# A helical minibinder against RecO

The surface this binder covers on the bacterial DNA repair protein RecO is mostly helical, mixing exposed hydrophobic side chains with small polar ones, and has a strand along one edge.

The target sequence: MRDAETQGLVLYSRNYKEKDKLVKIFTESFGKRMFFVKNFGKSPYASSLQAFTDGKLTATINDGGFSFIEDVSEVVVYKNISSDIFINAHASYIISLADAAISDNQYDPGLYGFLKRSLELLDQGFDMEVVTNIFELQVLHRFGISLNFSECAFCHKTVGPFDFSYKFSGCLCPQHFDEDLRRSHLDPNVIYLVNLFQEISLDELKKISIKADMKLKIRQFIDGLYDEYVGIHLKSKKFLDGMSGWADIMK

The starting binder, with 63 residues in three helices: QVDDEEDEIEALYEELRRLFARLGLGGKAEATIEYIRENGDDEQQLIFAEVIIRQAERRLRRR

This is the structural model for those sequences.
Amino acid sequence: MRDAETQGLVLYSRNYKEKDKLVKIFTESFGKRMFFVKNFGKSPYASSLQAFTDGKLTATINDGGFSFIEDVSEVVVYKNISSDIFINAHASYIISLADAAISDNQYDPGLYGFLKRSLELLDQGFDMEVVTNIFELQVLHRFGISLNFSECAFCHKTVGPFDFSYKFSGCLCPQHFDEDLRRSHLDPNVIYLVNLFQEISLDELKKISIKADMKLKIRQFIDGLYDEYVGIHLKSKKFLDGMSGWADIMK
Amino acid sequence: QVDDEEDEIEALYEELRRLFARLGLGGKAEATIEYIRENGDDEQQLIFAEVIIRQAERRLRRR
């Protein structure tokens, strides 16, 4: 038990007893912590502890059991995330993915900063699919998955075209396509862009322009990687995947 | 506890229905609600419903 100040991003909340809530917050300094908020509806912090809220916490941090809020200040409000269902769905998925990617109490200020920057770009109207794909690819190593899209798995040639092989968990150049007759047969530009996304800084994102048909191919490839290597099934992802049928409701 | 959360969710769905009717989207309200129910836990349903309500309110203000 320790008193501390830290940046924190609300991941989700749950009702607890009649009037209380448990709020999961990803803190920069202490990882994910579950905060107990007594009588939440009358708490001076209720508006500062909504989903997608980031701010400076003054808190009592416990390693075992619930932590407690003493103050929340410097609150960041993501207006577009909170009032556009498509932006919200991408943000919800990214948050759920970050939550799944690390254990409670795991110190990971890099993931905290990466998550916060991703939400900022979504709220600023950056390409939702591209931001999400970059997040998905760059978070893979937190699931214990290390995939190299920059070279052939056999000869280490760094010049494409490449295809992906689930058999070898890596890329194949044309000289080694025969090593996996069940290789993915991807458009080679999918591997090129996925490699770029895996390495790009979010501060460089505005330089990327992707056609819609290529976005779909990338989406399908990343889904395949997650199905094969990660194996999680998030409701936020299912919500996001079905939204194309609802795109015209909110015009 | 569970009853209170379900009442809150149902209140948001009623507001969504009213706003959709005002927008001329009344025929899409139940499909939208069902989509949220099938694809979200209770907290996610609250979030999604509130966001759609805010988005609908913004469209009504543009009239």

All structures and outcomes here are computed predictions, and no binding has been measured. Each mutant is built on the template, the best design so far, and compared with it.

## 1. Y35F, F48P, V51I

After these substitutions the predicted interface is less stable, so the template stays. F35, on helix 2, lacks the hydroxyl that bonds to RecO's backbone at F239, G242 and M243. P48 gives up most of the packing against target I85 and F239 and may strain helix 3, while I51 keeps valine's partners. Either loss could be responsible.

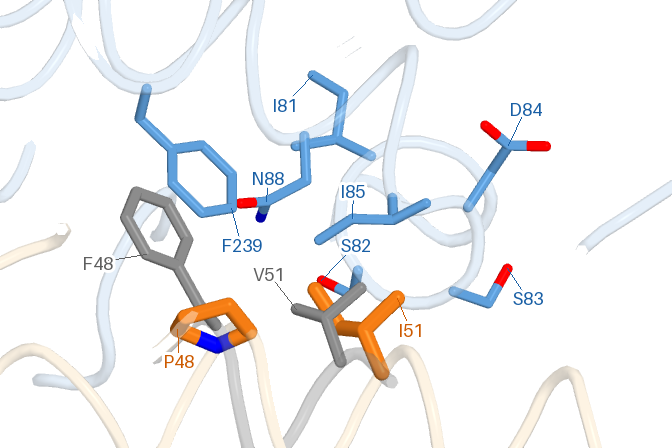
V51I and F48P near RecO I85, N88 and F239, with old side chains gray, new ones orange and target residues blue. Throughout, dashed lines are the polar contacts of just the one model drawn; the text counts only contacts that most of the models share.

## 2. T32L

This mutant is predicted to bind far more strongly than the template, and replaces it. On helix 2, threonine only grazes RecO W246 and I249, whereas leucine rests against the tryptophan. The longer, nonpolar side chain probably helps bury that ring.

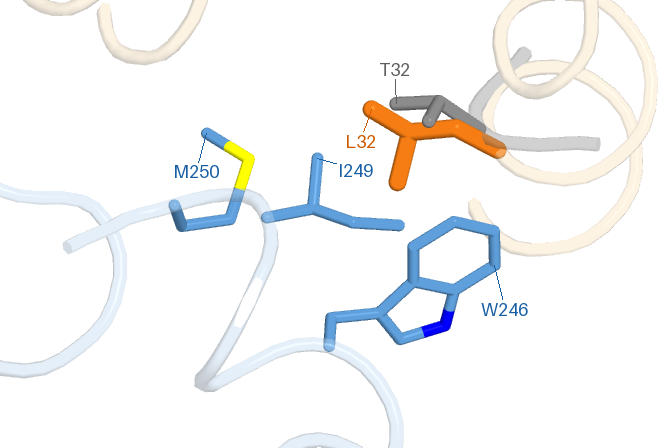
T32L beside target W246, I249 and M250.

## 3. D41E, E43V

With D41E and E43V, binding is expected to be essentially untouched, and neither is kept. Loop residue E41 reaches target K235. V43 loses the hydrogen bonds to RecO S13 but lies against Y12 and R14 nearby, so gains and losses may cancel.

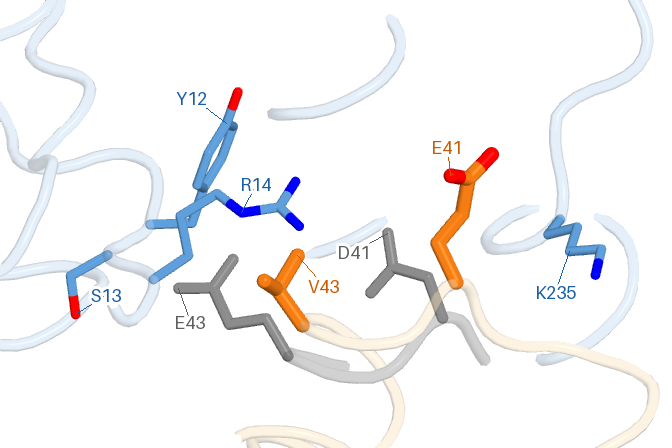
E43V and D41E with target Y12, S13, R14 and K235.

## 4. Y35H, I52G, R59D

The modelled interface after these changes is far less stable. H35 still bonds to the backbone of RecO F239 but no longer reaches W246. G52 removes packing against target I85 and M250, and D59 drops the bond to target I249. Glycine may also loosen helix 3, though the causes cannot be separated.

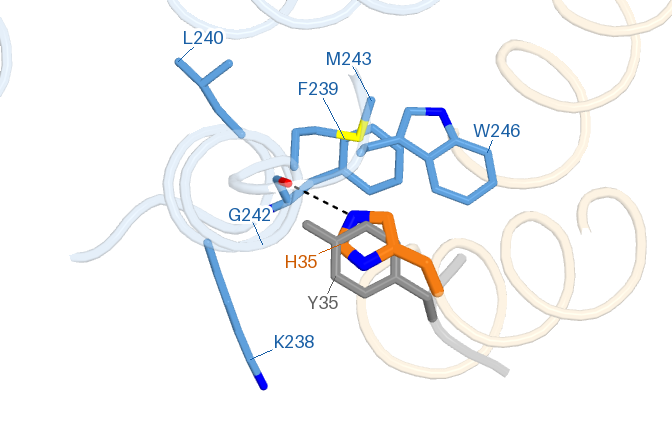
Y35H beside target F239, G242, M243 and W246.

## 5. Y35V, E38F, R59E

This mutant is predicted to bind far more weakly than the template. It cannot be placed reliably on RecO, so its contacts explain nothing. Chemically, V35 and E59 cannot donate the hydrogen bonds that tyrosine and arginine offer the target backbone, which may contribute.

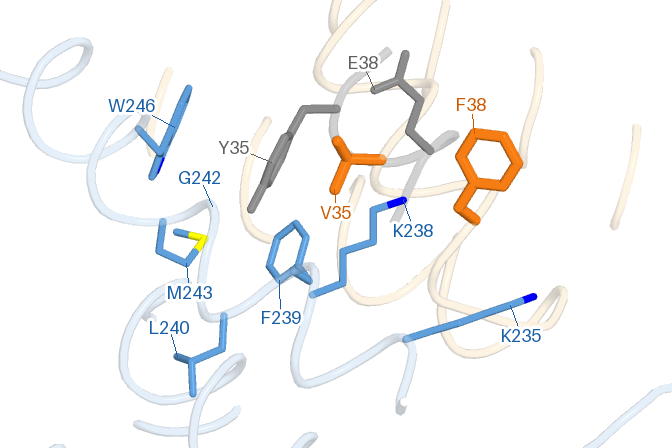
Y35V and E38F with target K235, K238, F239 and W246.

## 6. Q1H, G40F

Making Q1H and G40F is expected to compromise binding severely. In the template, Q1 touches target E18 and G40 brushes target K235; the mutant's position is too uncertain to read. The loop at position 40 may need glycine's flexibility, but that is conjecture.

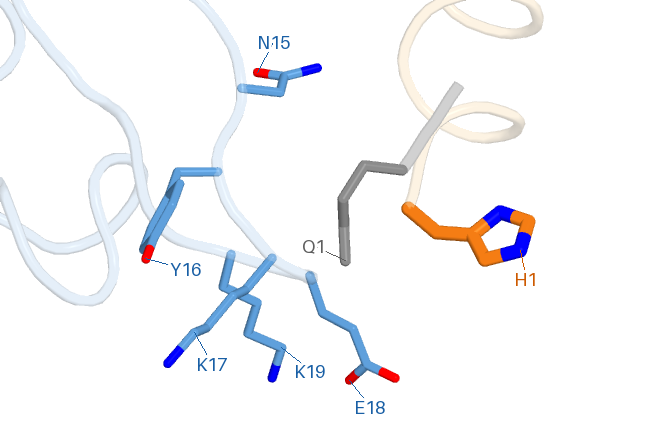
Q1H, with the mutant laid onto the template's pose, near target N15 through K19.

## 7. F48L

With F48L alone, the predicted interface is far less stable. Leucine still meets RecO I85 and F239 but misses S92, and binder E43 loses its contact with target Y12 and its bond to the S13 backbone. An aromatic ring seems to fill this site better and may hold helix 3 in place.

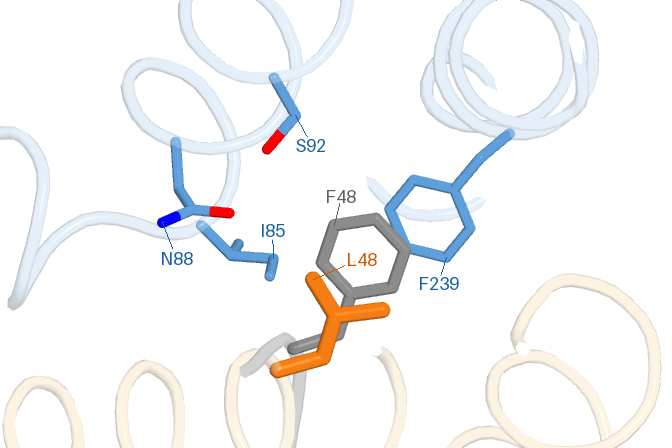
F48L among target I85, N88, S92 and F239.

## 8. Y35N, I47Q

This mutant is computed to bind more strongly and becomes the template. Where I47 lies against RecO A51, Q47 meets RecO F52 and hydrogen-bonds to N88 and S92, polar partners suited to its amide. N35 retains the bond to target F239 but leaves W246, which binder K28 now contacts. Glutamine's new bonds are a plausible source of the gain, though neither substitution is tested alone.

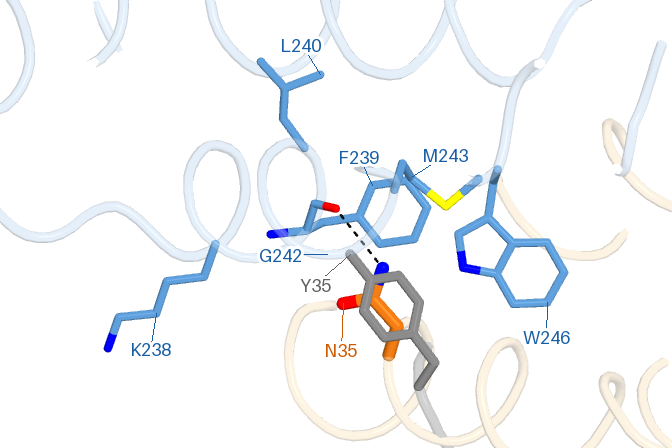
Y35N near target F239, G242 and W246.

## 9. R58V

If R58V were made, predicted binding would hardly change, so arginine stays. Valine, late in helix 3, loses both packing and a backbone hydrogen bond at RecO S83. Binder Q55 packs more against target S83 through I85, perhaps compensating.

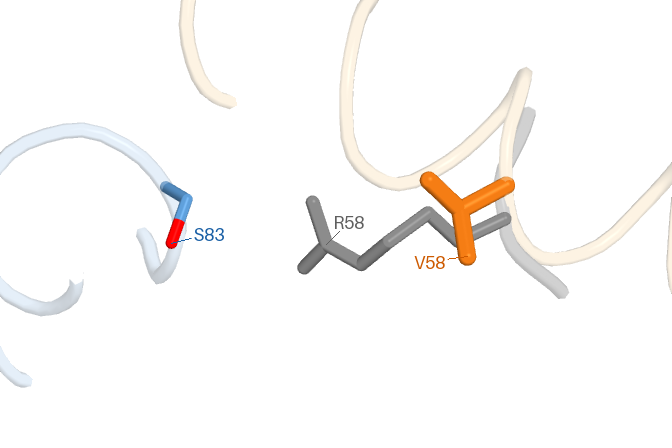
R58V beside target S83.

## 10. Q1S, F48Y, A56L

The modelled interface is more stable after these substitutions, and all three carry forward. L56, on helix 3, reaches RecO M250, where alanine has no lasting contact. Y48 keeps the ring against target I85, S92 and F239, while S1 largely withdraws from target E18. The added hydrophobic contact is the likeliest explanation, although it is not isolated.

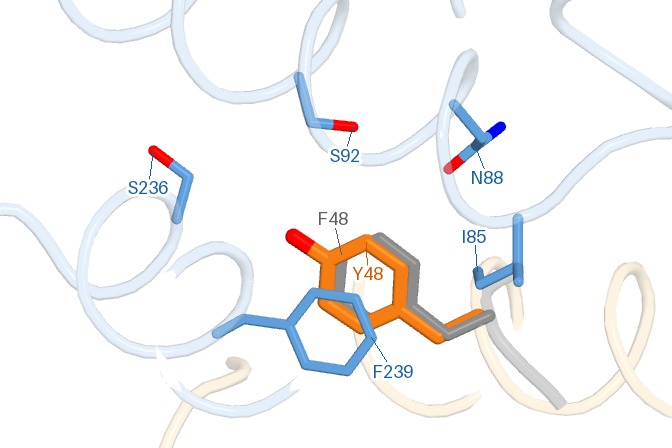
F48Y among target I85, S92, S236 and F239.

## 11. E50R

The E50R mutant is predicted to bind about as strongly as the template and is set aside. Neither side chain engages RecO steadily from this helix 3 position, which probably explains why reversing the charge matters little.

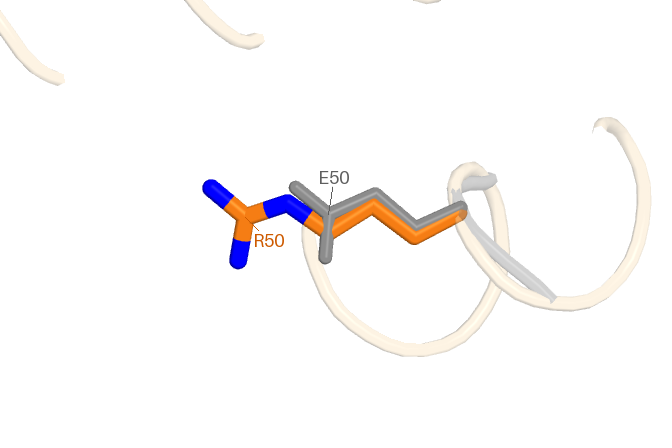
E50R, with no target residue close enough to draw.

## 12. V2D, K28R

With V2D and K28R, binding is expected to stay much the same, and the template stands. D2, on helix 1, only skims target N15. R28 lies against target W246 as lysine does, presumably because both offer a long aliphatic stem.

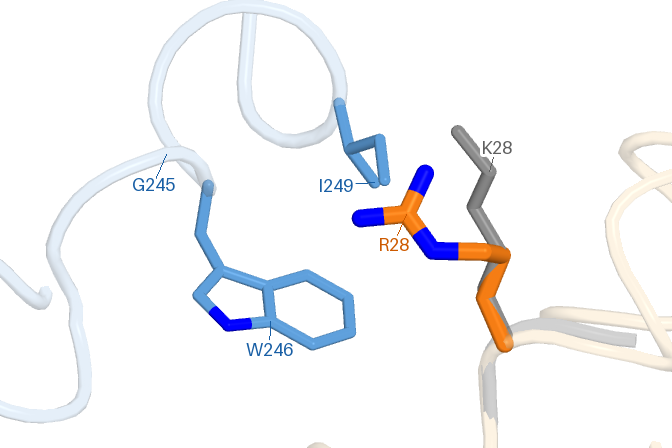
K28R near target G245, W246 and I249.

## 13. V51I

After V51I the computed interface is about as stable as before, so valine remains. Both side chains cover RecO S82 through I85. Isoleucine also reaches target N88, but binder I36 loses touch with target F239, and the extra methyl brings no evident benefit.

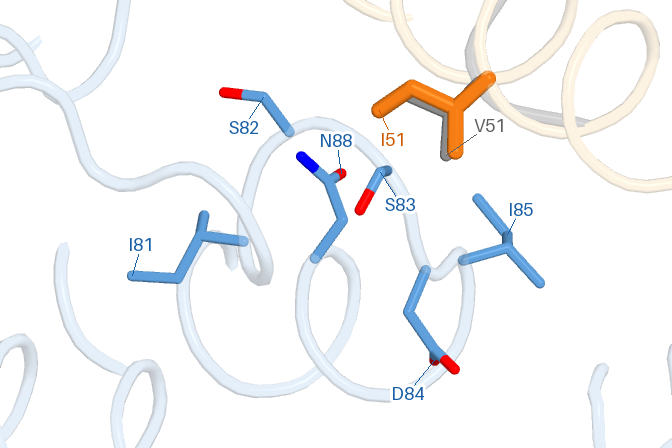
V51I against target S82 through I85 and N88.

## 14. S1A, E43R, Q55K

This mutant is predicted to bind far more weakly than the template. R43 loses the hydrogen bonds to RecO S13, and K55 abandons RecO D84 and the I85 backbone. Binder L56 also comes off target M250, while position 1 changes little. Since the E43V mutant tolerates losing the same S13 bonds, suspicion falls on Q55K or on arginine's size and charge.

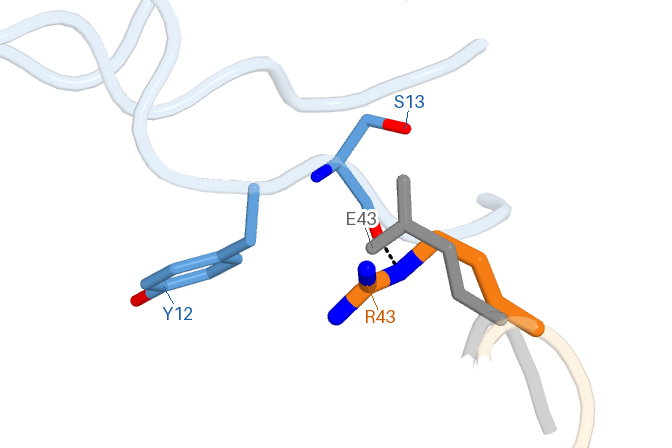
E43R beside target Y12 and S13.

## 15. E5Q, K28R, V51I

If these three were made, predicted binding would be about the same, and none is kept. Q5 preserves the hydrogen bond to RecO N15, while R28 and I51 add contacts with target I249 and N88, respectively. Binder E43 trades target S13 for a salt bridge to K21, suggesting that this edge accepts several arrangements.

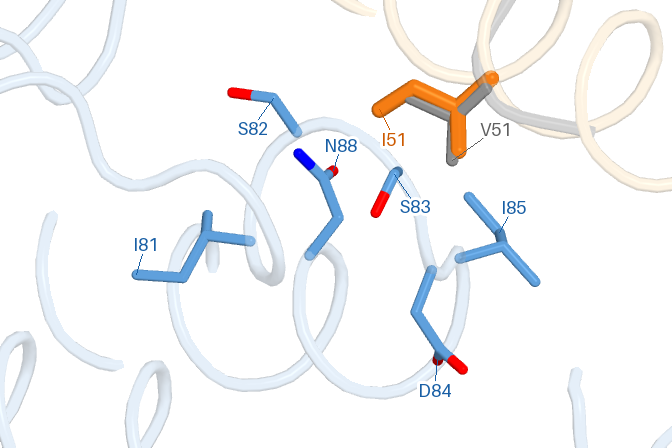
V51I with target S82 through I85 and N88.

## 16. E5D, Y48F

The predicted interface after E5D and Y48F is about as stable as before, leaving the template unchanged. D5 still bonds to RecO N15, and F48 meets the same target residues as tyrosine. The hydroxyl looks dispensable, which points further toward A56L as the useful change in mutant 10.

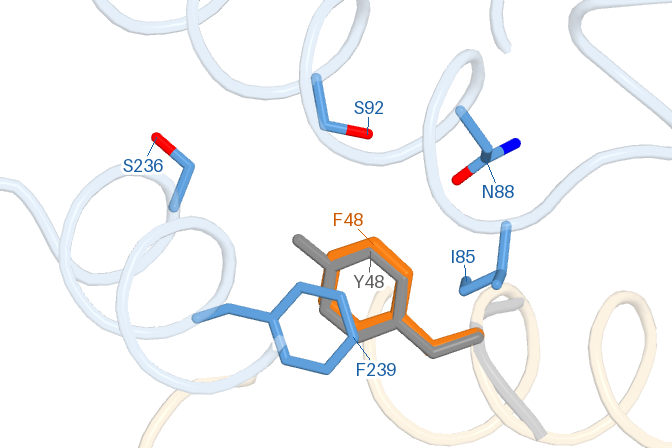
Y48F among target I85, S92, S236 and F239.

## What RecO wants from a binder

The best design is mutant 10, which carries Q1S, T32L, Y35N, I47Q, F48Y and A56L and is predicted to bind far better than the start, with a confidently modelled interface.

Its sequence: SVDDEEDEIEALYEELRRLFARLGLGGKAEALIENIRENGDDEQQLQYAEVIIRQLERRLRRR

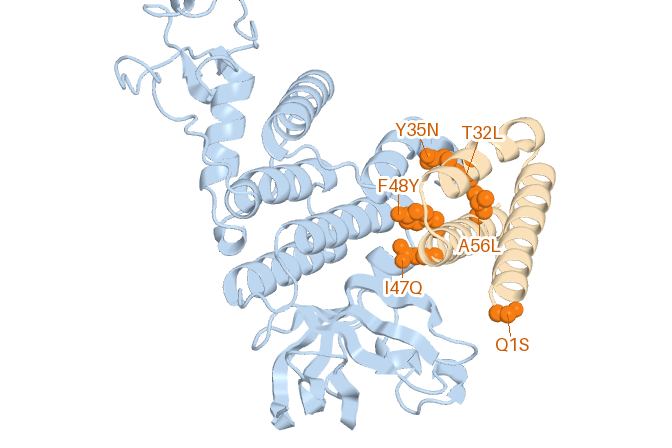
The final complex, with RecO pale blue, the binder pale orange and side chains that differ from the start as orange spheres.

The predictions favor an interface carried by binder helices 2 and 3. The clearest preferences, each supported by a single substitution, are leucine at 32 against RecO W246 and an aromatic ring at 48 against RecO I85, S92 and F239. Valine or isoleucine serves at 51.

Combined substitutions suggest aliphatic side chains at 52 and 56 to cover target M250. They also favor hydrogen-bonding groups around this core: glutamine at 47 for target N88 and S92, glutamine at 55 for the target I85 backbone, and a donor such as asparagine at 35 for the target F239 backbone.

Binder positions 5, 28, 50 and 58 tolerate the changes tried. The predictions argue against leucine at 48 and, less certainly because the changes come in groups, against proline or glycine within helix 3, bulk at loop position 40, acidic residues at 59, and positive charges at 43 and 55.